The target is GrdX, a protein from Bacillota bacteria.

Target sequence: MLLLTNNEKFKQIENELNSNKLNLEYQDITYIEILEKARDLIHKGYKLLTHPLYGSVKPNETLYRSVVLEEAEEFDIQSLLLIEEAIVTAEKFKKNKMTPNWTESVKDDFRVIDFDLIKKTIDRIFQ

The site combines a helical stretch, from Ser105 to Ile125, with a largely looped segment from Leu48 to Thr62 and nearby Gln78 and Leu82. The binder is a helical miniprotein of 77 residues.

Starting sequence: SMYEIMEKRRRVLAALINYFDDWLEDAYYTKKEKKEIRIIKKIAQSLLFDIEERGLYVSEEAVSNVIDLLSKFLIIK

A model of the two together, with the target as the first chain:
Amino acid sequence: MLLLTNNEKFKQIENELNSNKLNLEYQDITYIEILEKARDLIHKGYKLLTHPLYGSVKPNETLYRSVVLEEAEEFDIQSLLLIEEAIVTAEKFKKNKMTPNWTESVKDDFRVIDFDLIKKTIDRIFQ
Amino acid sequence: SMYEIMEKRRRVLAALINYFDDWLEDAYYTKKEKKEIRIIKKIAQSLLFDIEERGLYVSEEAVSNVIDLLSKFLIIK
């Protein structure tokens, strides 16, 4: 299984993730680029384990996106439909509103929320 | 400091409350699931009210519990 994320906080727990057979794929890229990479993986035979639209999709609220994927035995059309809808929605909001110049303190708040939410979701998956 | 700790919890709760409208507009969730998500939103709003309007202590565990309740809705069925 793969955790694809632009949230650097997950680097701090990479050993814990690996012990649950979850490989960390961290990249310093945009929210939408994370979604596009997830789409590429779905075309290569991965499926989504987590919904790609969680928390705010509006560009003026969060910069961070994390997606959990798993190799599937066959192409998963549901995952493709979910990720395509997520990309369209994220691009629509980005087009209509400029991203604020967040302070580092506010960016950290978004990193903490994304980290806590996704870590708790991962914990539920591996129960 | 206690002030800085509570200010961070206030900001986290405010951010979570801003996220819920997107979840409630998502066609993926059923009417029943959206009803559950609205209840969680009300819990978060009550905790934020306790901080902002009543000056009450809100624990890290209370905020963490709100996040945990929402985490089940991220798992694809």
């Amino acid at each position: 299984m793969l955790l694809l994320t632009n949230n650097e906080k997950f680097k701090q727990i990479e050993n814990e993730l690996n012990s649950n057979k979850l490989n960390l794929e961290y990249q310093d890229i945009t929210y939408i680029e994370i979604l596009e990479k997830a789409r590429d993986l779905i075309h290569k035979g991965y499926k989504l384990l987590t919904h790609p639209l969680y928390g705010s999709v509006k560009p003026n609220e969060t910069l961070y996106r994390s997606v959990v994927l798993e190799e599937a035995e066959e192409f998963d059309i549901q995952s493709l439909l979910l990720i395509e809808e997520a990309i369209v929605t994220a691009e629509k909001f980005k087009k209509n509103k400029m991203t604020p110049n967040w302070t580092e303190s506010v960016k950290d708040d978004f990193r903490v929320i994304d980290f806590d939410l996704i870590k708790k979701t991962i914990d539920r998956i591996f129960q | 400091s206690m002030y800085e700790i509570m200010e961070k919890r206030r900001r986290v709760l405010a951010a979570l409350i801003n996220y819920f409208d997107d979840w409630l507009e998502d066609a993926y969730y059923t009417k029943k699931e959206k009803k559950e998500i609205r209840i969680i939103k009300k819990i978060a709003q009550s905790l934020l009210f306790d901080i902002e309007e009543r000056g009450l202590y809100v624990s890290e565990e209370a905020v963490s519990n709100v996040i945990d309740l929402l985490s089940k809705f991220l798992i694809i069925k």

Every structure and effect on binding described here comes from computation, with no experiment behind it. Changed residues are always the binder's, and the partners they touch are the target's.

## Round 1

Leu74 rests against the target's Tyr54 and Leu117. What follows from changing leucine 74 to tyrosine?

Prediction: The variant scores below the starting design. Tyr74 keeps a backbone hydrogen bond to His51 and reaches Thr50, Ile118 and Thr121, but leaves Leu117, suggesting that leucine fits better.

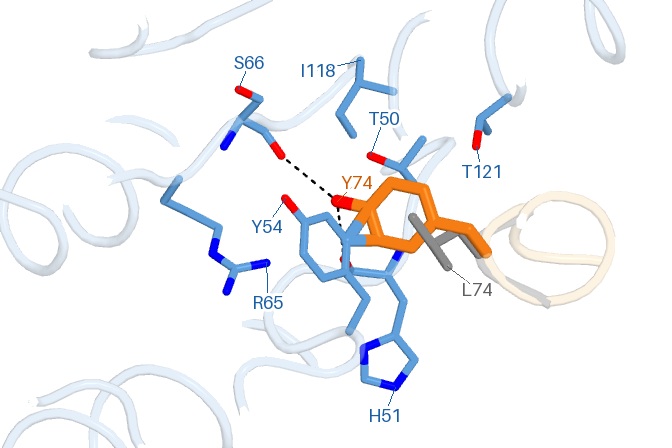
Leucine 74 (gray) to tyrosine (orange), with target residues including Thr50, Tyr54 and Thr121 in blue. In every panel, a dashed line is a polar contact in that particular model; the description keeps to bonds found in a majority of the models.

## Round 2

Leu16 grazes Ile113, while Tyr19 lies against Gly55, Ser56 and Phe110. What about leucine 16 to valine with tyrosine 19 to lysine?

Prediction: The modelled interaction gets weaker. Val16 has no lasting contact, and Lys19 trades ring packing for a probably repulsive position near Arg65.

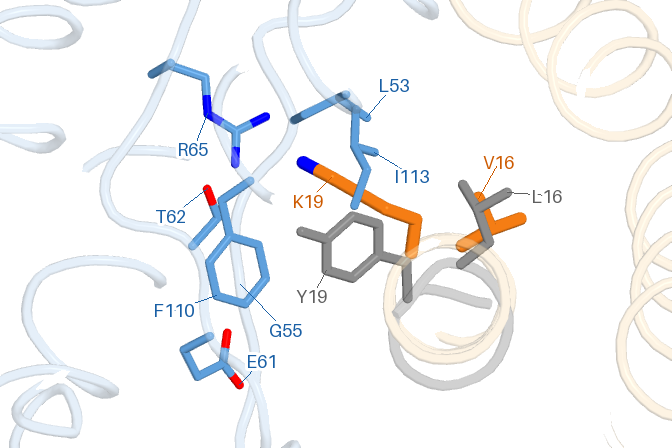
Tyrosine 19 to lysine and leucine 16 to valine, with target Arg65, Phe110 and Ile113.

## Round 3

Asp26 hydrogen-bonds to His51; Ser71 touches Lys120 and bonds to Thr121 and Arg124. How does aspartate 26 to leucine fare alongside serine 71 to asparagine?

Prediction: The calculation strongly disfavors the pair. No reliable binding arrangement emerges, so contacts cannot explain why.

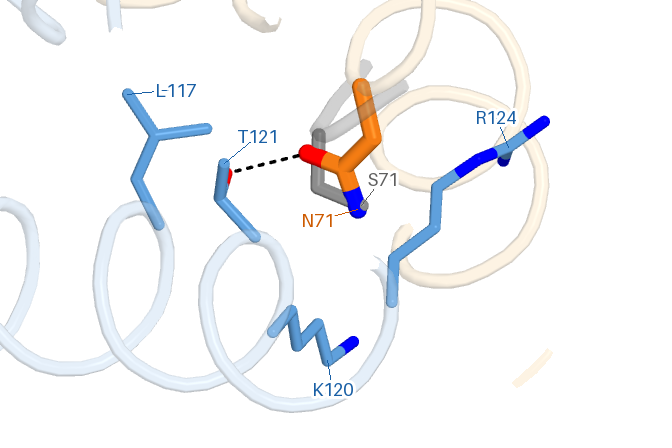
Serine 71 to asparagine, with target Lys120, Thr121 and Arg124.

## Round 4

Ala15 brushes Ile113, and Ile76, in the terminal loop, contacts Leu48 through His51 and Leu82. What comes of alanine 15 to isoleucine and isoleucine 76 to valine?

Prediction: Binding is more likely, by the model, and both changes carry forward. Ile15 packs against Phe110 and Ile113, while Val76 gives up only His51. Added hydrophobic burial may explain the gain, though neither change is tested alone.

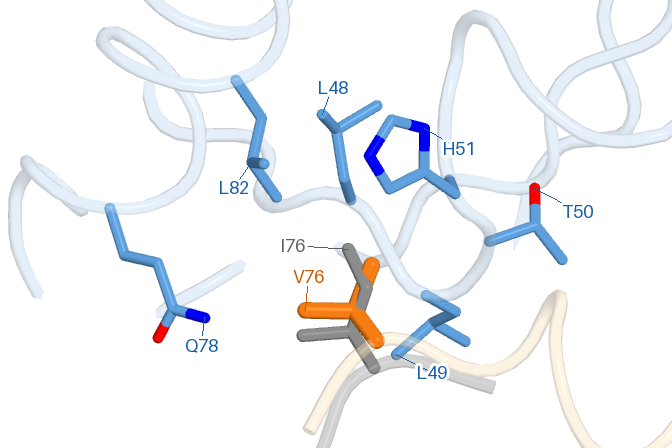
Isoleucine 76 to valine, with target Leu48, Leu49, His51 and Leu82.

## Round 5

Tyr19 now touches Gly55, Ser56 and Ile113, and Ser64 hydrogen-bonds to Lys120. What if we change tyrosine 19 to histidine and serine 64 to asparagine?

Prediction: This scores below the best design so far. His19 shifts to Val57 and Lys58 and bonds to Glu61, while Asn64 loses the Lys120 bond. The new contacts apparently fail to repay the losses.

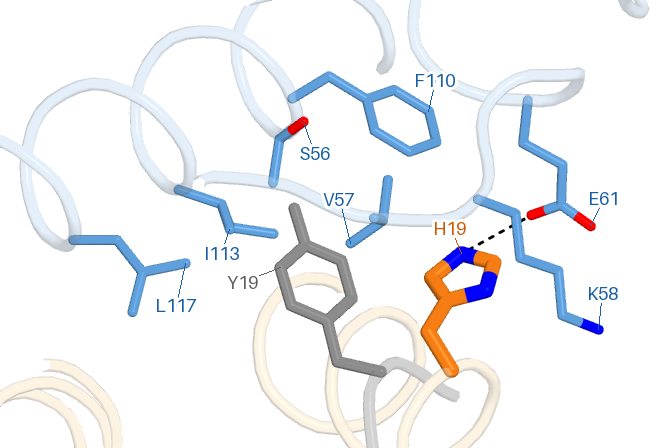
Tyrosine 19 to histidine, with target Val57, Lys58 and Glu61.

## Round 6

Ile67, on the third helix, sits against Asp116, Leu117 and Lys120. What does isoleucine 67 to lysine do?

Prediction: The modelled interaction gets much weaker. Lys67 keeps those neighbors and adds a salt bridge to Asp116, but partly burying a charge beside Leu117 and Lys120 probably costs more than the bridge returns.

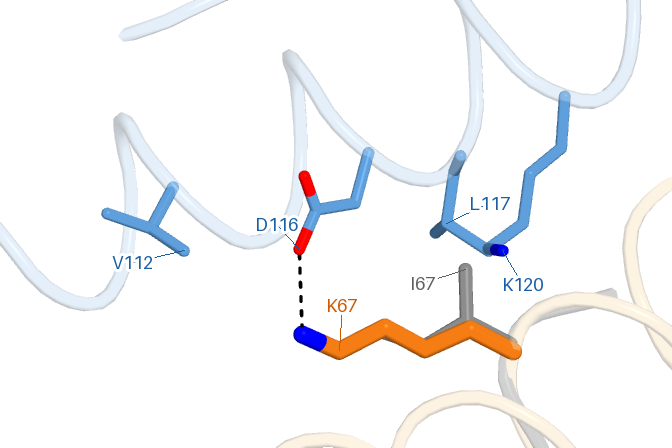
Isoleucine 67 to lysine, with target Asp116, Leu117 and Lys120.

## Round 7

Val12, on the first helix, touches Ile113. And valine 12 to isoleucine?

Prediction: The calculation favors it, and it is kept. Ile12 contacts Asp109 as well as Ile113, so the extra carbon likely fills space against the target's helix.

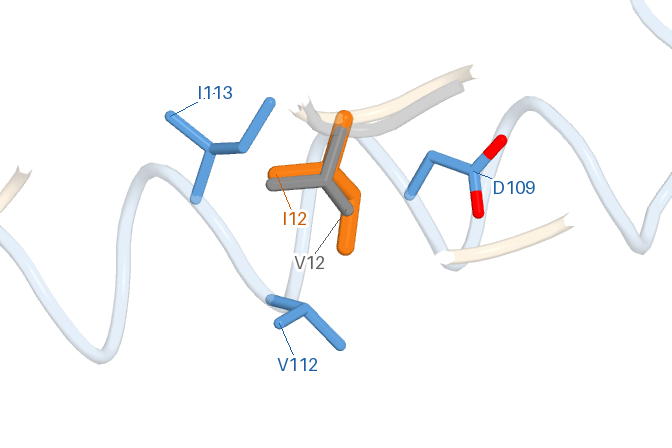
Valine 12 to isoleucine, with target Asp109, Val112 and Ile113.

## Round 8

Asp22 leans on Lys58, and Ile67 on Asp116 and Leu117. Where do aspartate 22 to glutamine and isoleucine 67 to tyrosine lead?

Prediction: The pair scores about level with the best design so far, which stands. Gln22 adds Ser56 and Tyr67 adds Ile113, suggesting room for an uncharged ring at 67.

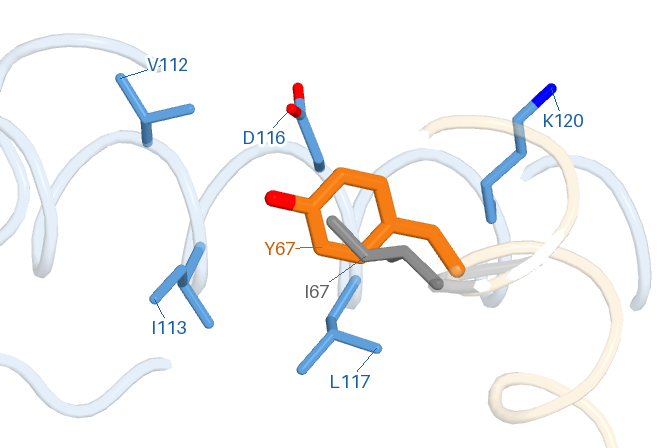
Isoleucine 67 to tyrosine, with target Ile113, Asp116 and Leu117.

## Round 9

Lys8 forms salt bridges with Asp108 and Asp109, and Val76 pairs its backbone with Leu49. What happens with lysine 8 to arginine and valine 76 to proline?

Prediction: The design is less likely to bind, by the model. Arg8 keeps the bridges. Pro76, lacking an amide hydrogen, loses the Leu49 bond along with Leu48 packing, making it the likelier cause.

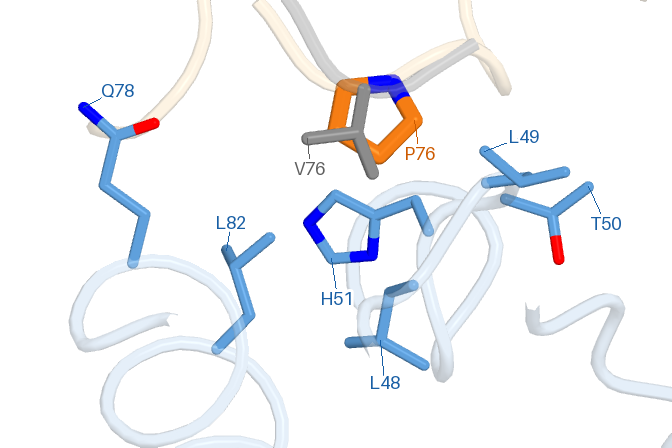
Valine 76 to proline, with target Leu48, Leu49 and Thr50.

## Round 10

Tyr19 contacts Gly55, and Leu70 contacts Leu117. How about tyrosine 19 to arginine with leucine 70 to proline?

Prediction: The result scores far below the best design so far. Arg19 brings positive charge near Arg65, and Pro70 scarcely reaches Leu117. Repulsion and a proline-distorted third helix could both contribute.

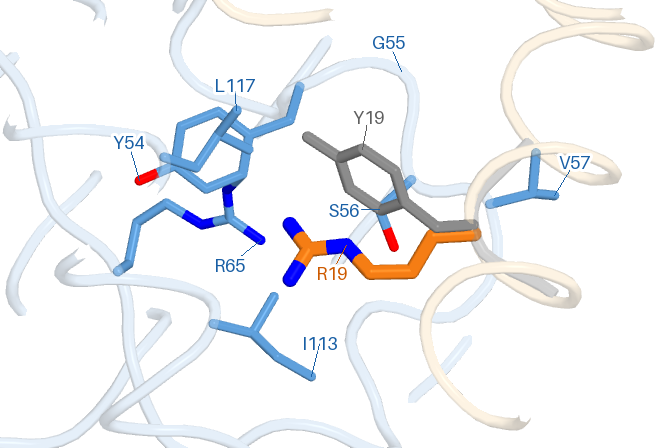
Tyrosine 19 to arginine, with target Gly55 and Arg65.

## Round 11

Ile67 meets Asp116 and Leu117; Ser71 meets Lys120, Thr121 and Arg124. What would you expect from isoleucine 67 to arginine and serine 71 to glutamine?

Prediction: Binding is far less likely, by the model, which cannot place the binder reliably. Charge at 67 or crowding at 71 is plausible, but no contacts confirm either.

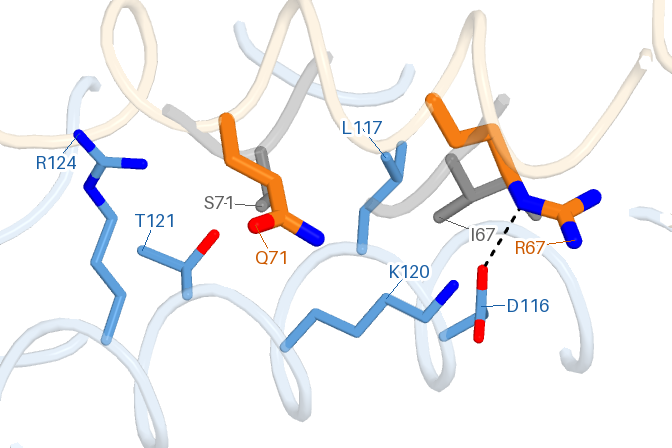
Serine 71 to glutamine and isoleucine 67 to arginine, with target Asp116, Lys120 and Arg124.

## Round 12

Leu16 skims Ile113, and Asp26 now has no consistent partner. What is the effect of leucine 16 to tyrosine plus aspartate 26 to valine?

Prediction: They are heavily disfavored by the calculation. Tyr16 packs against Ile113 and bonds to its backbone, while Val26 stays unengaged. The binder's Ile12, Leu70 and Ser71 each lose a contact, perhaps because the ring or an altered loop shifts the fit.

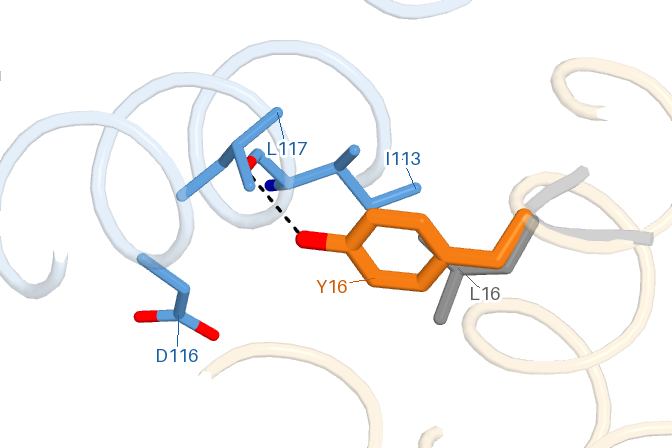
Leucine 16 to tyrosine, with target Ile113, Asp116 and Leu117.

## Round 13

Neither Asp26 nor Leu56, both in binder loops, steadily touches the target. What of aspartate 26 to serine and leucine 56 to lysine?

Prediction: The modelled interaction is essentially unchanged, and neither is kept. Ser26 only brushes Gly55 and Val57, and Lys56 finds no partner, consistent with peripheral positions accepting polar residues.

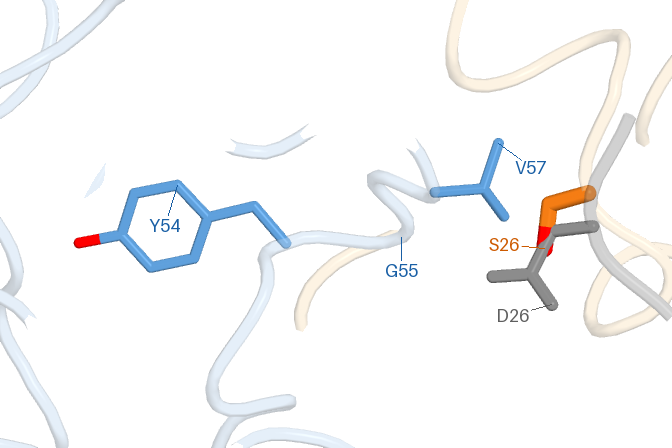
Aspartate 26 to serine, with target Tyr54, Gly55 and Val57.

## Round 14

Ile39, on the second helix, has no regular target partner, while Leu70 touches Leu117. How do isoleucine 39 to glutamate and leucine 70 to methionine fare?

Prediction: The modelled interaction gets stronger, and both carry forward. Glu39 stays unengaged, Met70 keeps Leu117, and the binder's Leu16, Asp22 and Trp23 gain contacts with Ile113, Lys58 and Tyr54, respectively. Flexible methionine may let the helices settle, but either change could be responsible.

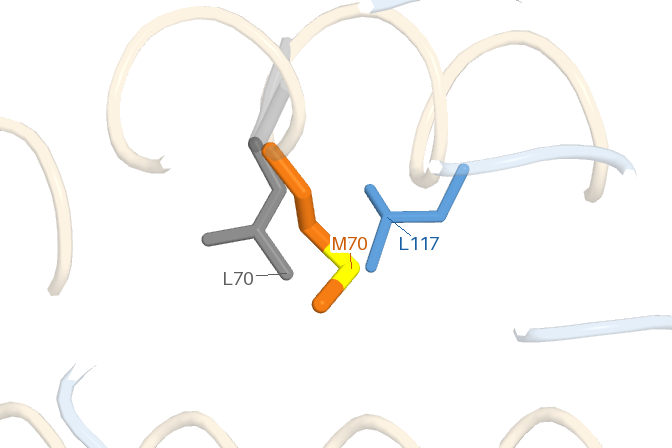
Leucine 70 to methionine, with target Leu117.

## Round 15

Leu16 now rests on Ile113, and Ile67 on Asp116 and Leu117. What results from leucine 16 to phenylalanine with isoleucine 67 to lysine?

Prediction: The calculation disfavors the combination. Phe16 keeps Ile113, and Lys67 again bridges to Asp116. As in round 6, burying charge is the likely cost.

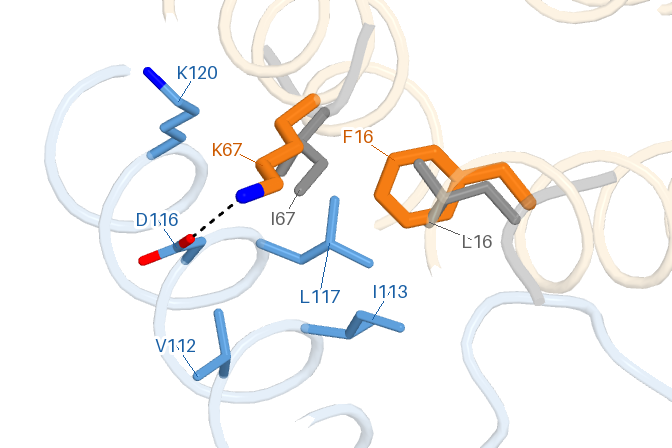
Isoleucine 67 to lysine and leucine 16 to phenylalanine, with target Ile113, Asp116 and Leu117.

## Round 16

Arg11 forms a salt bridge with Asp109, and Asp68 with Arg124. What about arginine 11 to lysine and aspartate 68 to tryptophan?

Prediction: Binding is about as likely as before, by the model, so the best design so far stays. Lys11 keeps its bridge and bonds to Ser105. Trp68 packs against Arg124, possibly offsetting the bridge lost there.

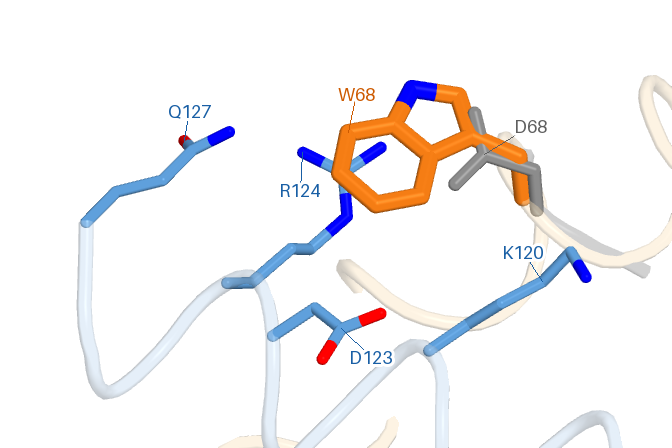
Aspartate 68 to tryptophan, with target Lys120 and Arg124.

## What the target wants

The best design overall carries Ile12, Ile15, Glu39, Met70 and Val76. It scores far above the start, with a confidently predicted interface.

Final sequence: SMYEIMEKRRRILAILINYFDDWLEDAYYTKKEKKEIREIKKIAQSLLFDIEERGLYVSEEAVSNVIDLMSKFLIVK

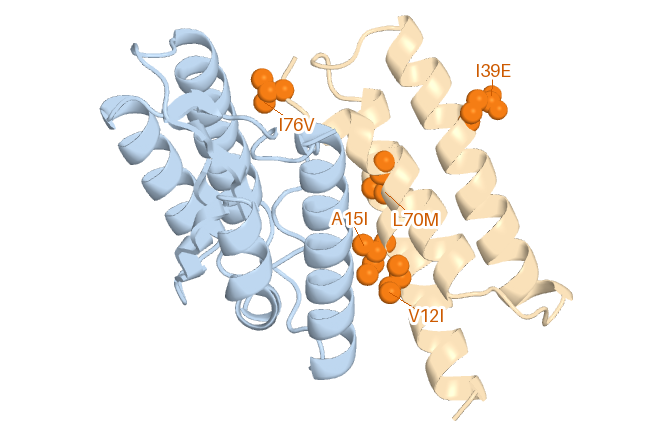
The final complex, with the target pale blue, the binder pale orange and side chains that differ from the start as orange spheres.

The predictions favor hydrophobic packing along the target's helix: binder isoleucines at 12 and 15 against Ile113, with Ile67, Met70 and Leu74 around Leu117. Binder Val76 holds a backbone bond to Leu49, and binder Trp23 lies against Tyr54.

Polar contacts border this core. Positive side chains at binder positions 8 and 11 face the acidic patch of Asp108 and Asp109, and the binder's small Ser71 hydrogen-bonds to Arg124. Position 68 appears more permissive.

The predictions most clearly disfavor lysine at 67, even with a salt bridge, and tyrosine at 74. Less certainly, because these changes come in pairs, they argue against positive charge at 19, larger residues at 71, hydrophobic residues at 26, and proline at 70 or 76.